# Mutating a nanobody against the dipteran protein GH15501

Target, GH15501: MDLHSLFKAVLILYIIRAESSYIVNGLDLQGPIFLHEPPHRVEFSNNSGGLIECSGHGSPPPEVEWTPIPPQQDMVFQLSNGSMMFYPFTAEKYRHEVHATVYRCKLRNLVGTVLSREVHVRGGK

Starting nanobody: EVQLVESGGGLVQTGDSLRLSCAASGSTSNIFWMAWFRQAPGKQRELVARVFRGSITDYADFAKVRFTISRDTAKQTVYLQMSSLRPEDTAVYYCAVYVNGERYWGQGTQVTVSS

The predicted pose of the binder on its target:
């Protein structure tokens, strides 16, 4: 193989590799959609705690963010699937800004962002 | 007060399975969750899996396919079934429970996965 043919082969392989990377990335992208969108109202008792499901699908898989961000992980924390778990609490641990407020779940990937409906939480029922 | 006793650790080969057990005793009536954490040398302790009352489970990404957490409520015992073990799973595995607003830890059991 002479130098001309080798150069052309290397250039062709480089172009194929670049196009494959672009095509795969461009064709595989999908903005987030909800698989489990949280309900408009969530109620739970102080001795049971509560769960608010939020999950979605997308390519790349979306990140799940909650707003407002829970102030401490010993009252509310986010599961690995994105859902929010409220711990059981005694009456002196009640905080209206945590247990009686409005949350929203947000799904985000590099393609886009979607927001859930408002989630009106009432802990302590 | 709660006491935790882990068992089932040991030395295994890549690809092997292993089942960890942790029995909770003491003031255990109202456990909110039981869990397994692990800590490899030079790393921070990380969640492996957690099971809440009502059988809701939460897994770390690395554990979702290969590990299964389960709970025997009558025995107040949590299990971690580990399959397809890899050298990177080598760590001290700690049992933990959350009950009455407090988190309790076991002493840990060593799992070592050789090539």
């Amino acid at each position: 193989m002479d130098l001309h043919s080798l150069f052309k082969a290397v250039l062709i392989l480089y172009i194929i590799r670049a196009e494959s990377s672009y095509i795969v990335n461009g064709l595989d992208l999908q903005g987030p959609i909800f698989l489990h969108e949280p309900p408009h109202r969530v109620e739970f008792s102080n001795n049971s705690g509560g769960l608010i499901e939020c999950s979605g699908h997308g390519s790349p898989p979306p990140e799940v963010e909650w707003t407002p961000i829970p102030p401490q992980q010993d009252m509310v924390f986010q599961l690995s699937n994105g859902s929010m778990m409220f711990y059981p609490f005694t009456a002196e641990k009640y905080r209206h800004e945590v247990h009686a407020t409005v949350y929203r779940c947000k799904l985000r990937n590099l393609v886009g962002t979607v927001l859930s409906r408002e989630v009106h939480v009432r802990g302590g029922k | 007060e709660v006491q935790l006793v882990e068992s089932g650790g040991g030395l295994v080969q890549t690809g092997d399975s292993l089942r960890l057990s942790c029995a909770a005793s003491g003031s255990t009536s109202n456990i909110f969750w039981m869990a397994w954490f692990r800590q490899a040398p030079g790393k921070q302790r990380e969640l492996v899996a957690r099971v809440f009352r009502g059988s809701i489970t939460d897994y770390a990404d690395f554990a979702k396919v290969r590990f299964t957490i389960s709970r025997d409520t009558a025995k107040q015992t949590v299990y971690l079934q580990m399959s397809s073990l890899r050298p990177e799973d080598t760590a001290v595995y700690y049992c933990a429970v959350y009950v009455n607003g407090e988190r309790y830890w076991g002493q840990g059991t060593q799992v070592t996965v050789s090539s």

Residues are numbered sequentially along each chain, without an antibody numbering scheme. The site centers on the target's strand residues F77, L79 and M85 and the adjoining loop residues S80, Y87 and P88. From the nanobody's CDR2, R50, F52, I56 and D58 lie against the strands, while F32 and W33 of CDR1 and Y98 of CDR3 gather around target Y87.

All structures and outcomes here are computed, and none has been confirmed by experiment. Each trial compares one nanobody mutation with the parent sequence, meaning the best design up to that point.

## Trial 1: G101->K

G101, in CDR3, has no stable contact with the target. With G101->K, the design is predicted to bind worse than the parent sequence. The variant cannot be placed on the target with confidence, so no contacts explain the loss, and the glycine stays.

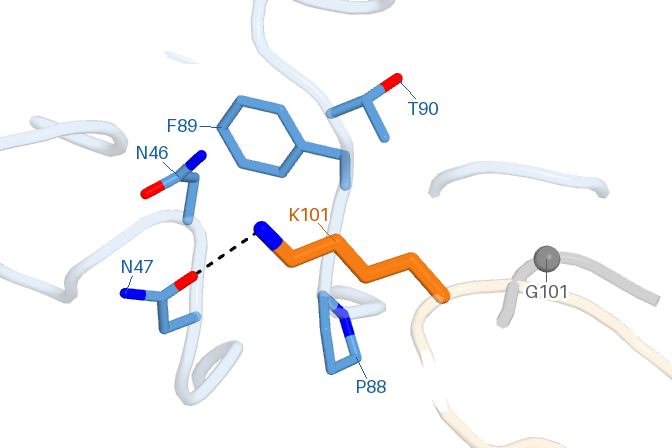
G101->K near target N47, P88, F89 and T90, with the old side chain in gray, the new one in orange and target residues in blue. Each close-up shows one of several predicted models, with close polar atoms joined by dashes; the discussion ignores those that don't recur across predictions.

## Trial 2: D58->W

D58, in CDR2, lies against target L79 and hydrogen-bonds to both the side chain and backbone of S80. D58->W comes out far ahead in the prediction and becomes the parent sequence.

The tryptophan gives up those hydrogen bonds and packs against target F77 and S80. Elsewhere, the nanobody's framework L47 reaches F77, its R50 hydrogen-bonds to target Y87, and its Y98 bonds to the backbone of target P88. A broad aromatic ring probably covers this largely nonpolar patch better than a small carboxylate, settling the whole interface.

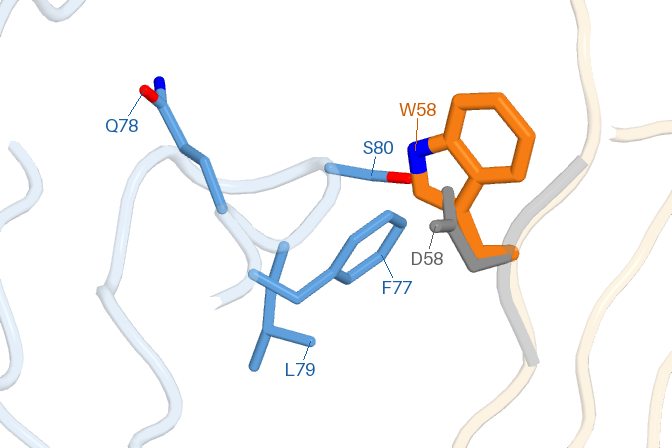
D58->W beside target F77, L79 and S80, with the old binder superimposed on the new pose.

## Trial 3: Y98->K

Y98, in CDR3, rests against target D74, Y87 and P88 and hydrogen-bonds to the P88 backbone. Y98->K scores far below the parent sequence and is dropped. No reliable pose emerges. Although lysine could in principle pair with D74, it presumably cannot replace the ring's packing.

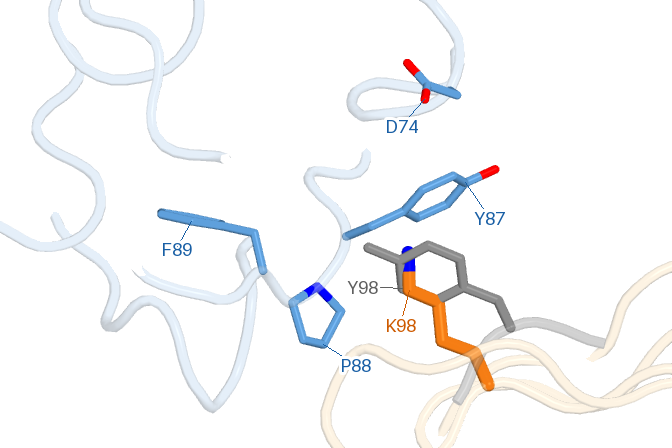
Y98->K with target D74, Y87, P88 and F89.

## Trial 4: G101->K

With W58 present, G101 just grazes target P88, T90 and K93. On this background G101->K is predicted to bind better, and it is carried forward alongside W58.

The lysine lies along target N47, P88, F89 and T90, hydrogen-bonds to N47, and bonds through its own backbone to K93. Nanobody W58 also picks up target L79. The same mutation lost in trial 1, and the backgrounds differ only at position 58, so W58 probably seats the nanobody where a long side chain can reach these loops.

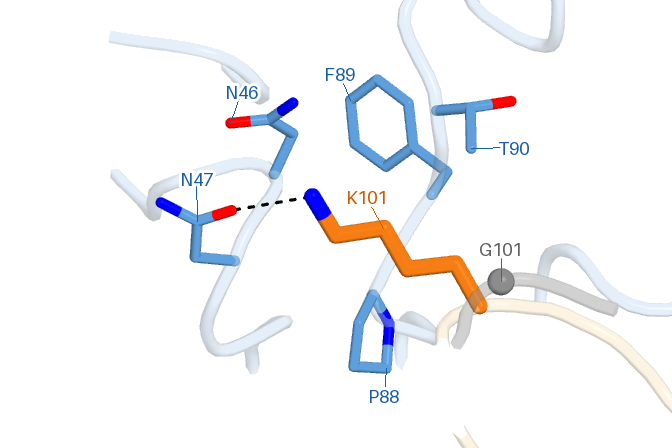
G101->K among target N47, P88, F89 and T90.

## Trial 5: E102->W

E102, the next residue in CDR3, forms a salt bridge with target K93. The prediction puts E102->W far behind, so the glutamate remains. The variant's placement is too uncertain to read, but losing the charge pair and adding a bulky ring could both contribute.

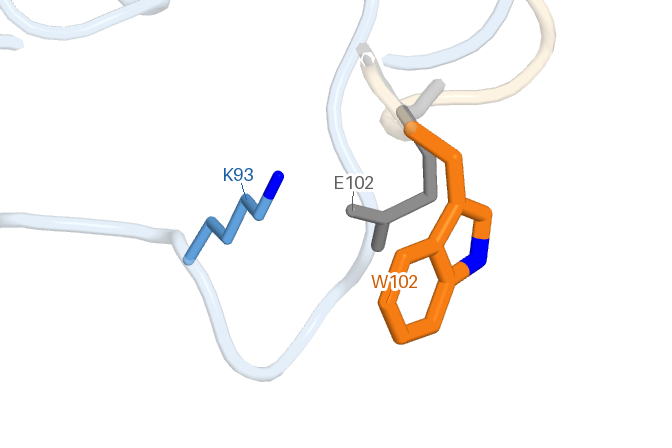
E102->W near target K93, with the variant superimposed on the earlier design's pose.

## Trial 6: W33->F

W33, in CDR1, packs against target Y87 and hydrogen-bonds to it. W33->F scores below the parent sequence and is not kept. Phenylalanine still touches Y87 but has no ring NH to donate a hydrogen bond, and nanobody R103 stops packing against target D74. The indole's polar group seems to matter along with its aromatic surface.

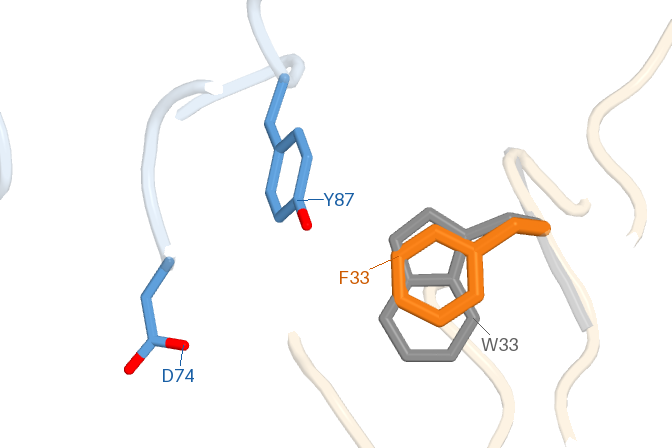
W33->F with target Y87 and D74.

## Trial 7: Y98->E

Y98->E puts an acid in place of the ring that contacts target D74, Y87 and P88. This variant is predicted to bind far worse and is set aside. It has no dependable pose. Repulsion from D74 is possible, but the opposite charge also lost heavily, which points to the missing tyrosine as the common cause.

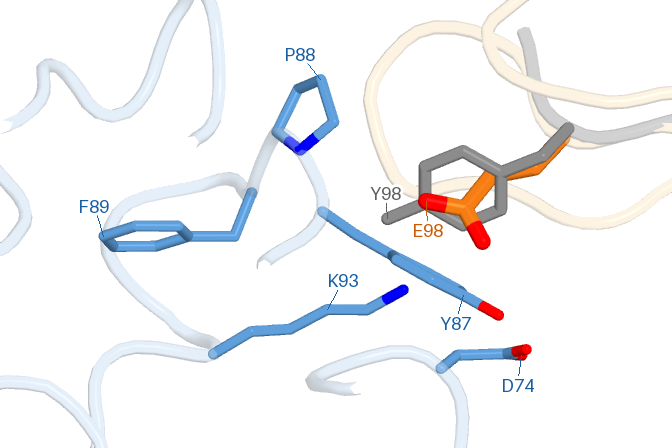
Y98->E near target D74, Y87 and P88, with the variant superimposed on the earlier design's pose.

## Trial 8: F52->Y

F52, in CDR2, sits against target F77, L79 and M85. Adding a hydroxyl through F52->Y leaves the design behind in the prediction, and the parent sequence stands.

The tyrosine keeps L79 and M85 and now touches and hydrogen-bonds to target Y87. However, both it and nanobody R50 lose contact with F77. The new bond apparently does not repay that lost packing.

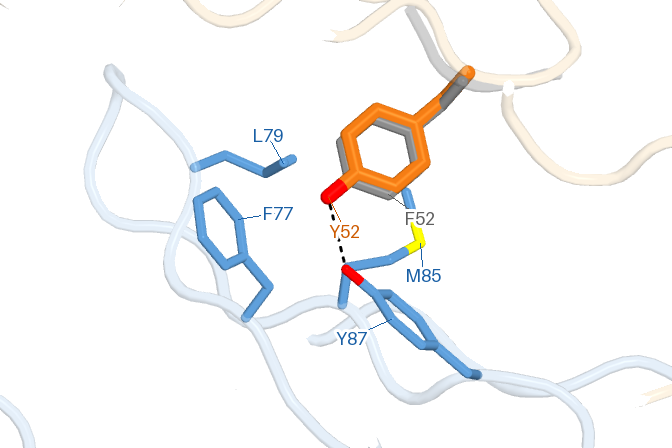
F52->Y among target F77, L79, M85 and Y87.

## Trial 9: W58->L

W58 now spans target F77, L79 and S80. W58->L scores far below the parent sequence, so tryptophan is retained.

Leucine reaches only F77. The nanobody's L47 and R50 both come off that residue, and its K101 loses the backbone bond to target K93. Being hydrophobic is evidently not enough here, and the indole's breadth probably supports the surrounding contacts.

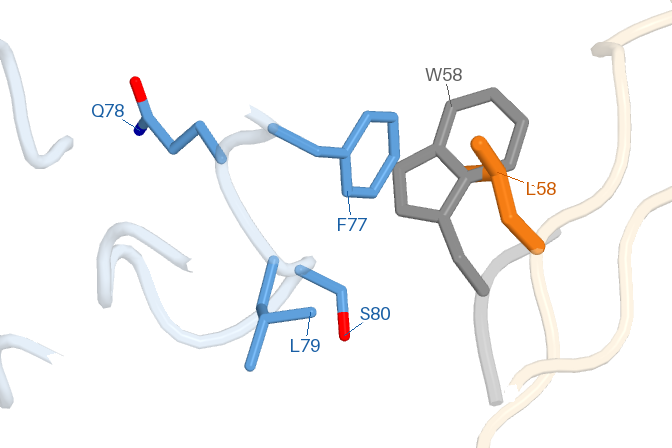
W58->L beside target F77, L79 and S80.

## Trial 10: Y98->N

Y98->N offers a small, neutral polar group where tyrosine meets target D74, Y87 and P88. It comes out far behind in the prediction and is discarded.

The asparagine only brushes Y87. Also gone are the hydrogen bond from nanobody W33 to Y87, the K101 backbone bond to target K93, and the packing of R103 on target D74. This suggests that Y98 helps position both CDR1 and CDR3.

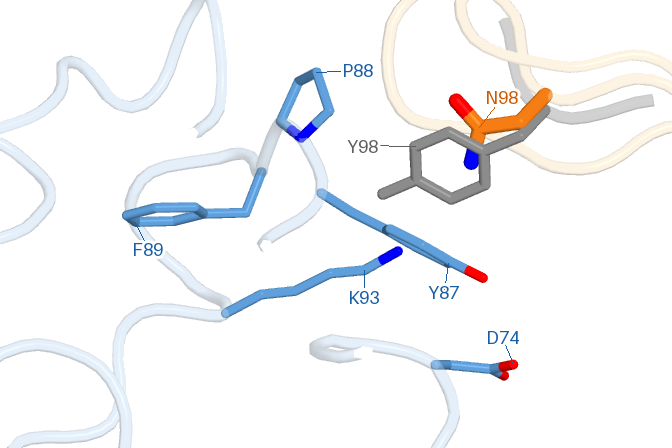
Y98->N with target D74, Y87, P88 and K93.

## Trial 11: Y98->G

Y98->G removes the side chain that packs on target D74, Y87 and P88 and bonds to the P88 backbone. Predicted binding is far worse, and Y98 stays. The complex has no well-defined pose, plausibly because glycine leaves a gap and loosens CDR3.

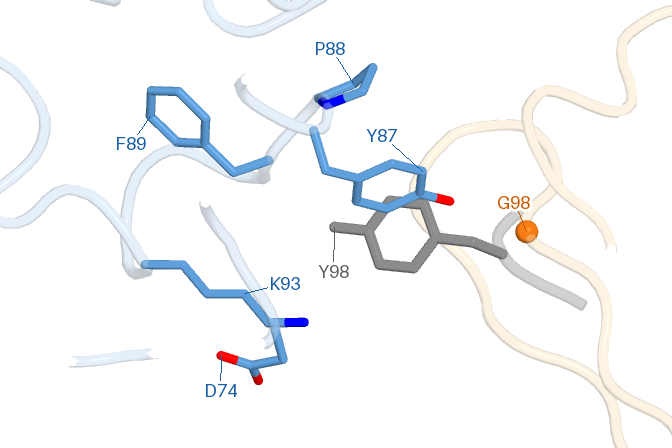
Y98->G with target D74, Y87, P88 and K93.

## Trial 12: Y98->M

Y98->M sets a flexible nonpolar chain where the ring lies against target D74, Y87 and P88. The result scores far below the parent sequence and is not carried forward.

Methionine packs on Y87 but misses D74 and P88. The nanobody again loses its W33 hydrogen bond and K101 backbone bond, as well as the salt bridge from R103 to target D74. The position seems to need tyrosine's shape, its hydroxyl, or both.

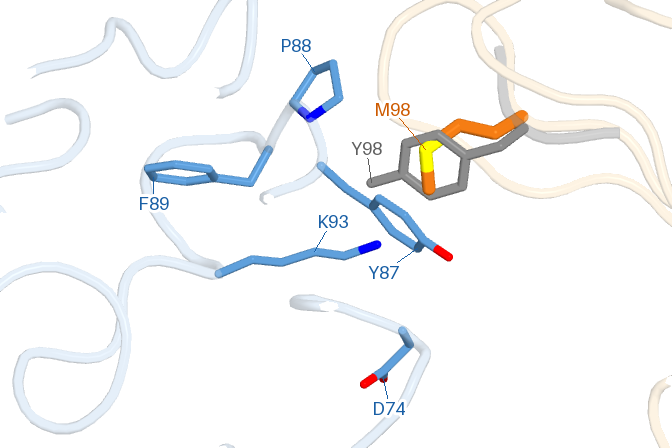
Y98->M with target D74, Y87, P88 and K93.

## Trial 13: R50->D

R50, in CDR2, lies against target F77 in the current parent sequence. R50->D, which shortens the side chain and reverses its charge, falls far behind in the prediction and is dropped. Without a trustworthy pose the cause is uncertain, though aspartate is poorly suited to mimic arginine lying over an aromatic ring.

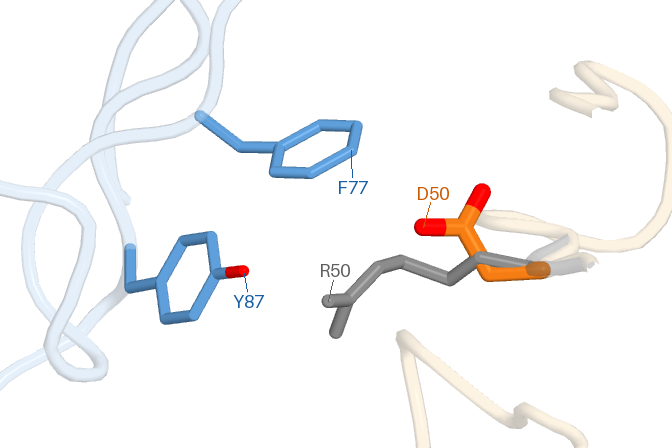
R50->D near target F77 and Y87, with the variant superimposed on the earlier design's pose.

## Trial 14: R50->Q

R50->Q replaces the same arginine on target F77 with a neutral amide. The design is predicted to bind far worse, leaving the parent sequence unchanged. Its pose is likewise unresolved. An added negative charge therefore cannot explain both losses, and arginine's length or its flat, positive guanidinium is more likely what counts.

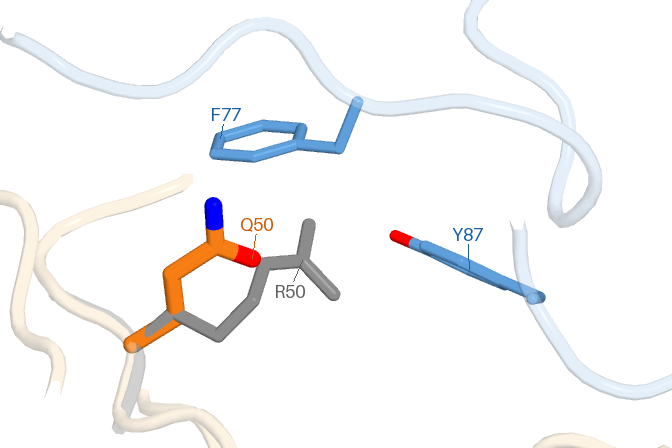
R50->Q near target F77 and Y87, with the variant superimposed on the earlier design's pose.

## Trial 15: I56->S

I56, in CDR2, packs against target L79. I56->S scores far below the parent sequence, so isoleucine is kept.

Serine makes no lasting contact with the target. Nanobody W58 loses target L79 and S80, and R103 no longer packs on target D74. The branched side chain probably both covers L79 and helps hold the tryptophan in place.

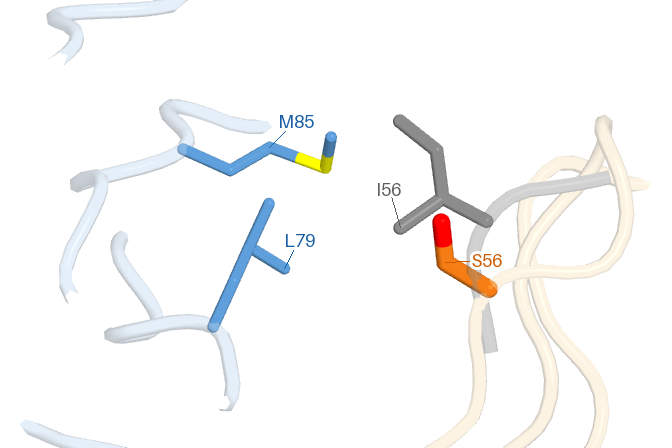
I56->S beside target L79 and M85.

## Trial 16: W58->E

W58->E exchanges the indole lying across target F77, L79 and S80 for an acidic side chain. The prediction places it far behind, and it is not adopted.

Glutamate still touches F77 and S80 but not L79. The nanobody's L47 and R50 lose F77, and its R103 loses packing on target D74. As with aspartate and leucine, the side chain appears too small to tie this patch together.

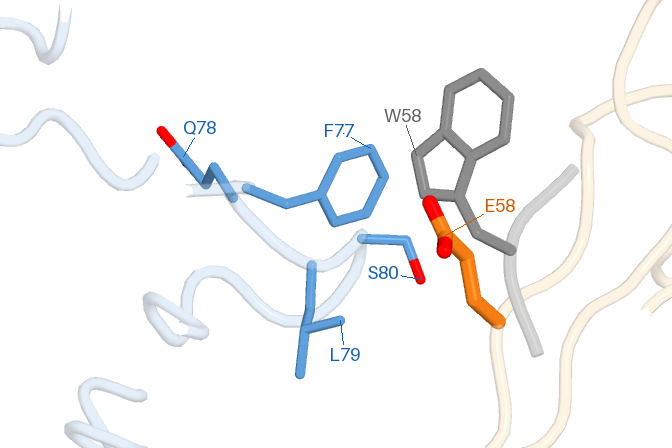
W58->E beside target F77, L79 and S80.

## The final design and what the target wants

The best design carries D58->W and G101->K. It is predicted to bind far better than the starting nanobody, with a confidently modelled interface.

Final nanobody: EVQLVESGGGLVQTGDSLRLSCAASGSTSNIFWMAWFRQAPGKQRELVARVFRGSITWYADFAKVRFTISRDTAKQTVYLQMSSLRPEDTAVYYCAVYVNKERYWGQGTQVTVSS

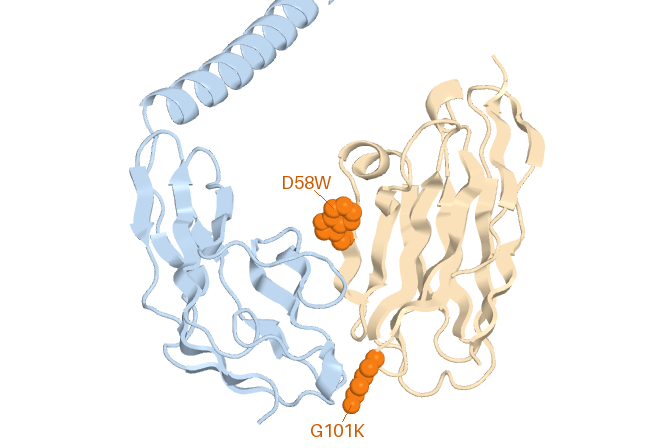
The whole final complex, with the target in pale blue, the nanobody in pale orange and the side chains that differ from the start as orange spheres.

Over target F77, L79 and M85, the predictions favor broad, largely nonpolar packing from the nanobody: tryptophan at 58, phenylalanine at 52 and isoleucine at 56, with arginine at 50 lying against F77. Around target Y87 and P88 they favor aromatics that also hydrogen-bond, namely W33 and Y98. No replacement tried for Y98 comes close, although none is aromatic.

At the edge of the site, the favored residues are glutamate at 102, paired with target K93, and lysine at 101, reaching target N47, though the lysine helps only once W58 is present. Nanobody F32, L47 and R103 also contact the target but are untested.

The predictions argue against shrinking the side chains at 33, 50, 56, 58 or 98, replacing the acid at 102 with a bulky ring, or gaining a hydrogen bond at the expense of packing on target F77.